# A nanobody across two surface segments of a sulfur transferase

The surface this nanobody covers on its target, a TIGR01244 family sulfur transferase from Sphingomonadales, is built mainly from two segments, each a loop running into a helix. One offers exposed backbone for hydrogen bonding, and the other presents a histidine among nonpolar side chains. All structures and binding effects described here are computed rather than measured.

Target sequence: MILKKVELDTNFHVGTQAELSDIEALKAAGFEMIINNRPDGEVDGQPTSGEIAAAAEAAGLDYAHVPITHGISPSDVKAEIEALEKAGARKTYAFCRSGTRSTMLWALAHHEQGRDIDELRAKAEAAGYSLTPINHLL

Starting nanobody: QLQLVESGGGLVQAGGSMRLSCAASGSISNLSDGWHRQAPGKQRELVAAIHDDFIFFDDSVKGRFTISRDNTKNTVYLQMNSLKVEDTAVYYCARSPDYKPTKYYWGQGTQVTVSS

Folding the sequences together gives this model.
Amino acid sequence: MILKKVELDTNFHVGTQAELSDIEALKAAGFEMIINNRPDGEVDGQPTSGEIAAAAEAAGLDYAHVPITHGISPSDVKAEIEALEKAGARKTYAFCRSGTRSTMLWALAHHEQGRDIDELRAKAEAAGYSLTPINHLL
Amino acid sequence: QLQLVESGGGLVQAGGSMRLSCAASGSISNLSDGWHRQAPGKQRELVAAIHDDFIFFDDSVKGRFTISRDNTKNTVYLQMNSLKVEDTAVYYCARSPDYKPTKYYWGQGTQVTVSS
């Protein structure tokens, strides 16, 4: 198990692909929600959304799939807002391949809801991510 | 000062394709690039943006437009396929030369007219 995760915000971590064997460890670490931002079939051997959803349910975690296929759009941001609302205050792990797409969606979702962009940049930078890619959206 | 020059606009029939180019003069690195458009009587809107591997598309163009960057030519491209009359607008390229959400450098704009 080589899950690279980092806290991005209160009760919100981003990182690399969760493998099926990681799901019980995430539950044991106090996670209660998984947001999968990775489209199925990006690489051979990737767990599908359905497989992760089933493992999450079996371990007692909630799950949302908000895949980013051809870049981010306003519809993707709305779907991420819905996933974040579903998660509420619960400890959440959001992933894609590396955490970059998950971080950008997190930032855009919070920005849409009125959160201060300087705060979002500071949190992303502290976690090792730059928000420069979304400058045109801010 | 950074100078942006759009090219490739013109008249095209609905269903057709067109490629816009935005070449920059001047030496600025680590840019966030975008294409915006303004239709008659409407506000300017972001159509697409690119920075490294991050891409954004407006819902109205996702699946029909693609954006790419050639770093060796300091040029960004907007490939527009399956064009609709609603895509008629002046298209502007814009670049953000720093991290701060303050300044964009804009091109002069290029007219794209889609006839039915």

Numbering runs sequentially along each chain, not by an antibody scheme, and residues belong to the binder unless marked as the target's. At the start, I55 and F57 of CDR2 pair their backbones with target I72, while CDR1, CDR2, CDR3 and the framework gather around target H136.

## The CDR2 backbone pairing and CDR3

The predicted effect of D33→S + F57→T on binding is strongly detrimental. D33 in CDR1 only grazes target H136, whereas F57 hydrogen-bonds to target I72. Threonine has the same backbone groups, so the ring may help position them, but the variant yields no reliable structure and either swap could be responsible.

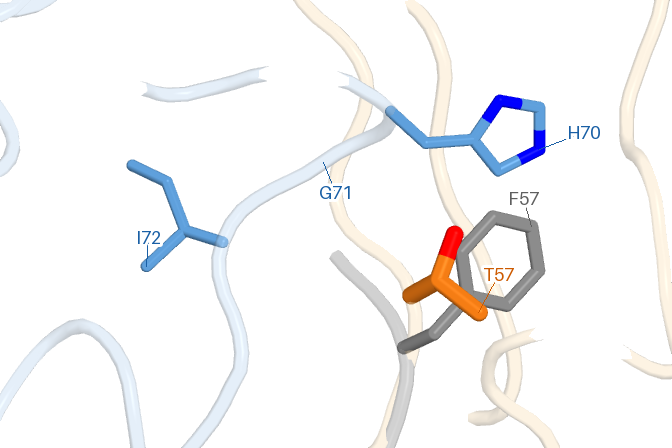
F57→T beside target H70, G71 and I72, with the old side chain gray, the new one orange and target residues blue. Dashes in these pictures mark polar contacts in a single prediction; the discussion ignores those that don't recur across predictions.

In the S96→Q + Y99→T variant, modelled binding is about as strong as at the start. S96 in CDR3 scarcely reaches target N135 and H136; the longer glutamine lies against both and hydrogen-bonds to the latter's backbone. Meanwhile Y104 loses its bond to the backbone of target N135, perhaps cancelling the gain. Neither residue at 99 makes lasting contact, and the swaps are not kept.

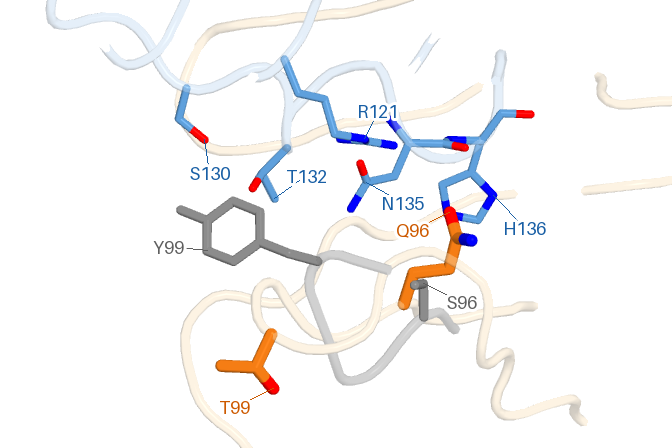
S96→Q + Y99→T, with target T132, N135 and H136.

I55→L + S96→E counts as a heavy loser for predicted binding. I55 rests on target G71 beside the backbone pairing. Leucine moves the side-chain branch away from the backbone, and glutamate brings a charge near target N135 and H136. Either might disturb the fit, but no dependable model shows how.

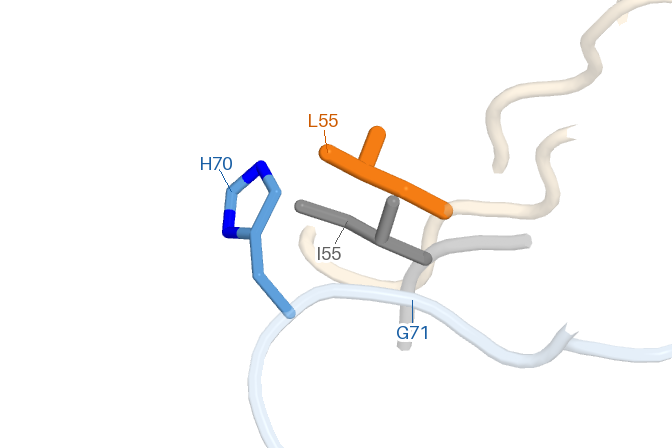
I55→L next to target H70 and G71.

Calculations indicate that I55→L + F57→L disfavors complex formation. Both residues that pair with target I72 change, and the binder can no longer be placed with confidence. Since leucine is also nonpolar, shape probably matters at one or both positions.

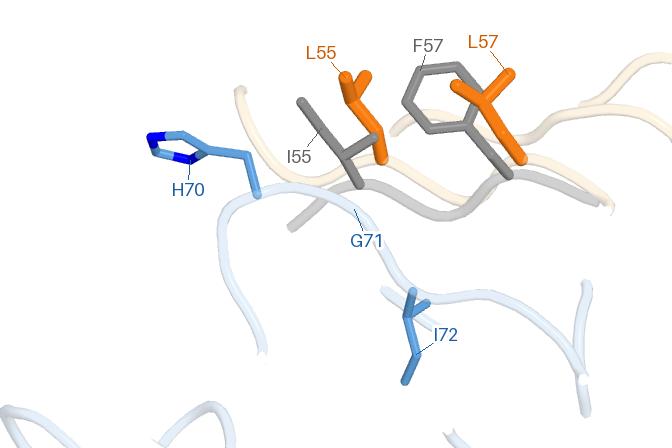
I55→L + F57→L along target H70, G71 and I72.

Judged against the starting design, I55→T + Y99→K confers improved predicted binding. T55 keeps the pairing with target I72 and trades packing against target G71 for a hydrogen bond to the backbone of target H70. Threonine branches like isoleucine but adds a hydroxyl, which plausibly suits exposed backbone. Framework K62 loses its bond to target G71. K99 makes no lasting contact, though it may still contribute, and both swaps enter the working design.

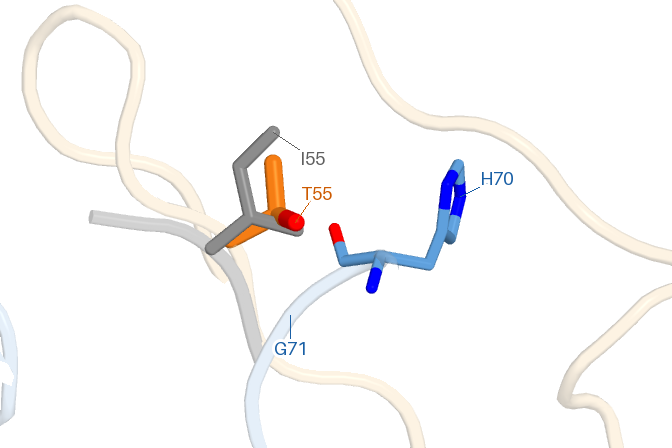
I55→T next to target H70 and G71.

## Side chains facing the two segments

The computed effect of F57→E + Y104→R on binding is severely detrimental. F57 pairs with target I72, while Y104 lies against target H136 and bonds to the backbone of target N135. Flexible, charged chains may be poor substitutes for these rings, although no trustworthy structure emerges.

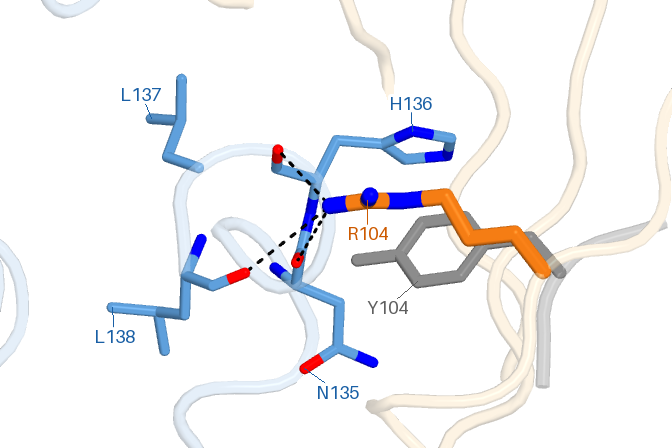
Y104→R near target N135, H136 and L137.

In the F56→L + P101→L variant, predicted binding is weaker than in the working design. F56 bridges both segments, touching target I72, S73, P74 and L137. Leucine gains target I134 but gives up target S73 and P74. P101 rests on target R121 and N135, whereas L101 merely brushes the former. Thinner packing and a lost bond from T55 to target H70 may outweigh new contacts from S32 and K62.

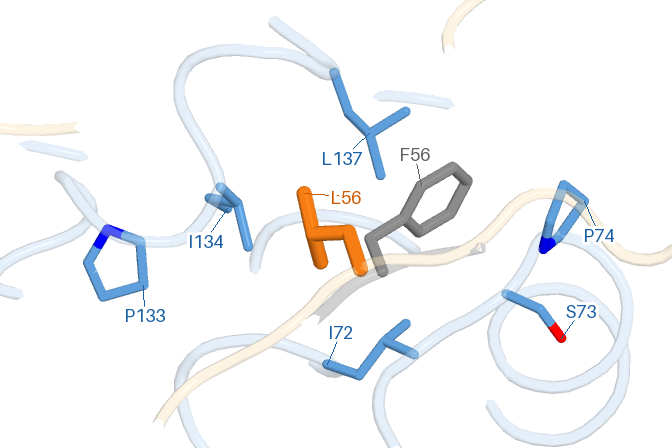
F56→L among target I72, P74, I134 and L137.

H51→Y + D98→Q ranks as a loser for modelled binding. Tyrosine sits against target T132 and P133 as histidine does. Q98 still touches target T132, but hydrogen-bonds through its backbone where D98 uses its side chain. These small differences do not clearly explain the result.

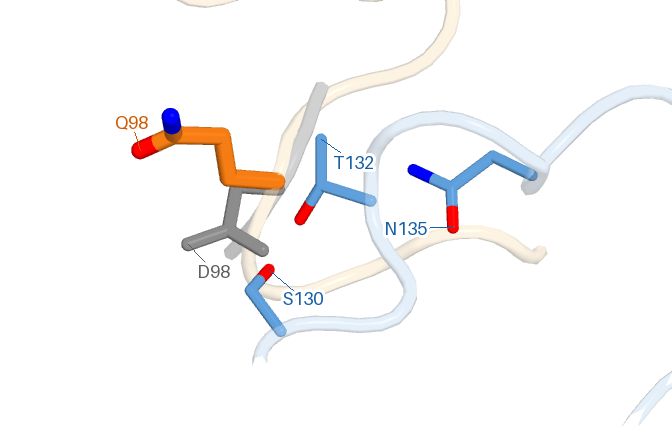
D98→Q near target S130, T132 and N135.

## CDR1 and CDR3 around target H136

Calculations indicate that D98→E + K103→Q favors complex formation. The longer glutamate gives up the hydrogen bond to target T132 and only skims target N135, while position 103 has no lasting contact before or after. Hydrogen bonds appear elsewhere: from S32 to target N135, and from the backbones of A94 and K99 to target H136 and T132, respectively. The benefit may therefore come from the loops resettling. Both swaps join the working design.

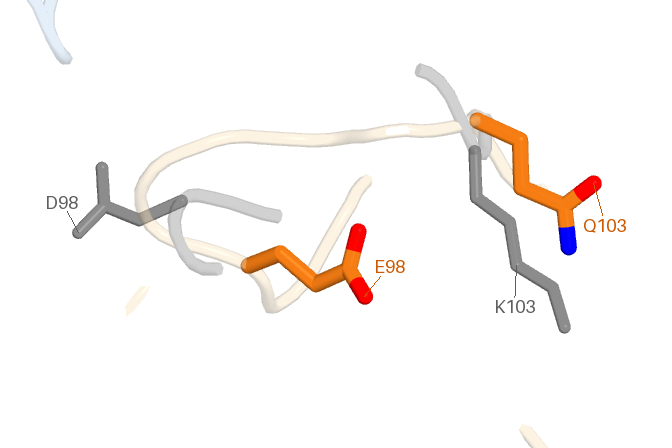
D98→E + K103→Q, with the old binder laid onto the new pose.

Judged against this working design, D33→Q + P101→Y confers greatly diminished predicted binding. Q33 grazes target H136 just as aspartate does, and Y101 loses proline's contact with target N135 without finding another. The three recently gained hydrogen bonds disappear, and new contacts from S96 and P97 apparently fail to compensate.

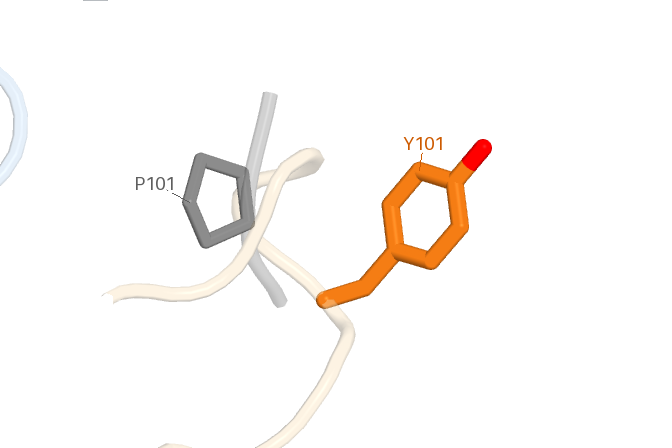
P101→Y, with the old binder laid onto the new pose.

The modelled effect of D33→T + A94→Y on binding is strongly detrimental. Y94 leans on target H136 in place of alanine's backbone hydrogen bond, and T33 makes no lasting contact. The backbones of S32 and G34 also release that histidine, although the S32 side chain now bonds to it. The bulky ring, the missing aspartate or both may distort this site.

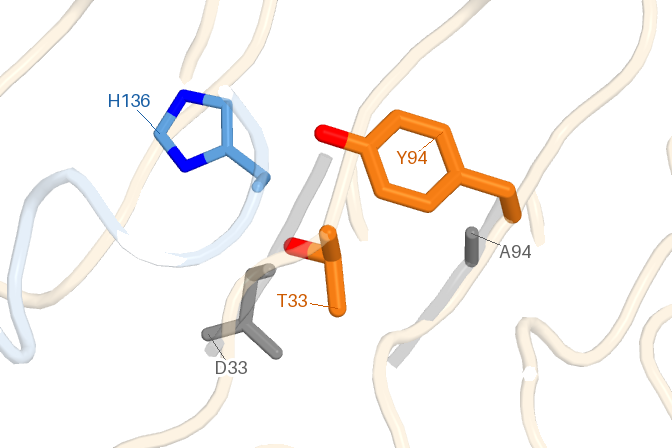
D33→T + A94→Y around target H136.

## The nonpolar patch and its rim

In the F56→M + D58→I variant, predicted binding is far weaker than in the working design. A flexible chain replaces the bridging ring, and a nonpolar one replaces an aspartate in glancing contact with target P74. Lost ring packing is a plausible cause, but there is no reliable complex to inspect.

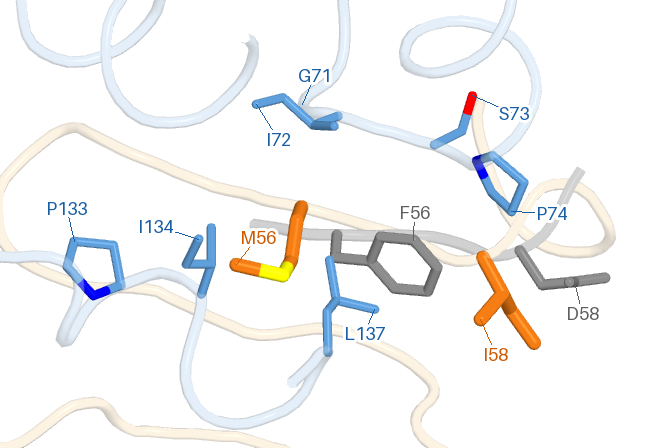
F56→M + D58→I near target I72, P74 and L137.

F54→V + P101→Y counts as a winner for predicted binding. F54 touches target I72, M104, P133 and I134; the smaller valine keeps only target P133. Y101 extends proline's contact with target N135 to target I117, R121 and L138, and hydrogen-bonds to target D118. A ring tipped with a hydroxyl is well matched to such a mixed surface. S32, A94 and K99 lose hydrogen bonds, while K62 and P97 gain them.

The same tyrosine finds no steady partner alongside D33→Q, so its value appears to depend on context. Valine may let the binder settle differently, or D33 may be needed to support the loops. Both swaps are kept.

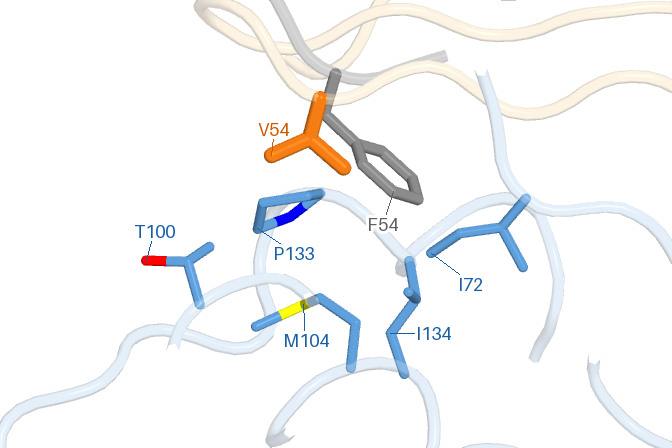
F54→V facing target I72, M104, P133 and I134.

Calculations indicate that F56→E + F57→N strongly disfavors complex formation. In the working design F56 spans both segments, and F57 rests on target H70 while pairing with target I72. The variant has no dependable structure, but burying a charge against target I72 and L137 would probably be costly.

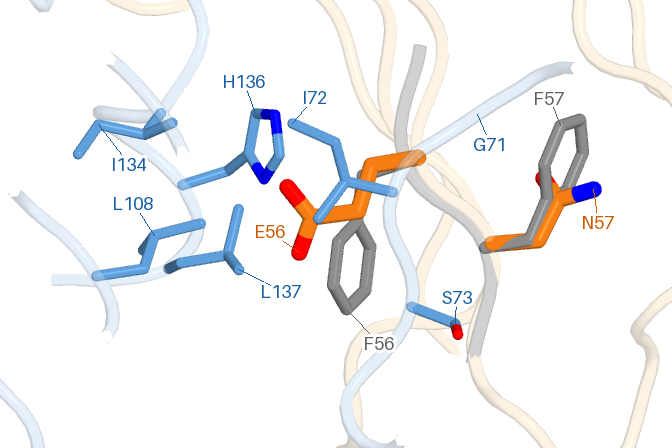
F56→E + F57→N laid onto the earlier design's pose, near target I72, S73 and L137.

Judged against the working design, D33→N + F56→N confers much poorer predicted binding. Position 33 loses its charge at the edge of target H136, and a small amide replaces the bridging ring. The binder's placement is again uncertain; poor coverage of the nonpolar patch is one likely contributor.

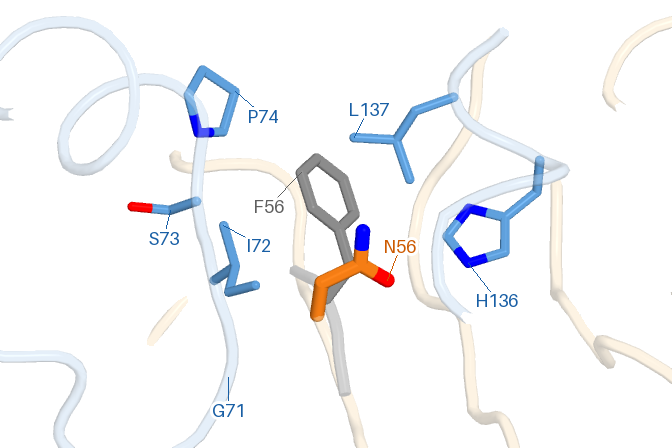
F56→N laid onto the earlier design's pose, near target I72, P74 and L137.

## The interface as a whole

The best design carries F54→V + I55→T + D98→E + Y99→K + P101→Y + K103→Q. Its predicted binding ranks far above the start, and its interface is modelled with confidence.

Final nanobody: QLQLVESGGGLVQAGGSMRLSCAASGSISNLSDGWHRQAPGKQRELVAAIHDDVTFFDDSVKGRFTISRDNTKNTVYLQMNSLKVEDTAVYYCARSPEKKYTQYYWGQGTQVTVSS

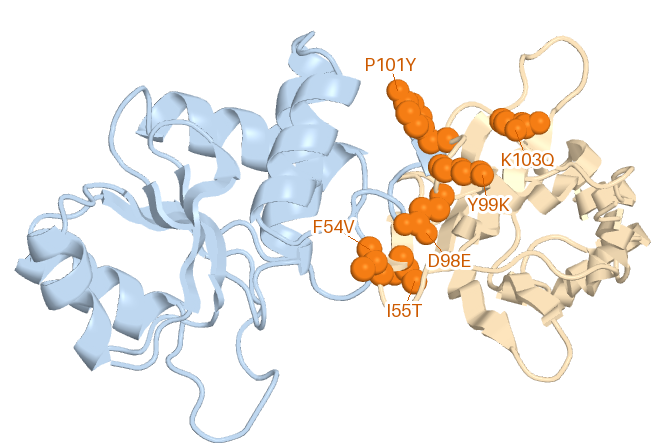
The final complex, with the target pale blue, the binder pale orange and side chains that differ from the start as orange spheres.

Because the swaps come in pairs, preferences at single positions are inferences. The predictions favor a CDR2 that pairs with the backbone of target I72, with a small, branched, polar threonine at 55 and phenylalanines at 56 and 57. Position 54 can be as small as valine, at least when a tyrosine at 101 reaches target I117, D118 and R121. They also favor E98 with Q103, and keeping an aromatic Y104 against target H136. The unchanged framework supplies nonpolar L46 against target H136 and L137, hydrogen bonds from D59 to target S73 and S75, and a salt bridge from K62 to target D76.

The predictions argue against removing the rings at 56 and 57, adding bulk at 94, or replacing D33. That aspartate hardly meets the target, yet every variant without it ranks far lower.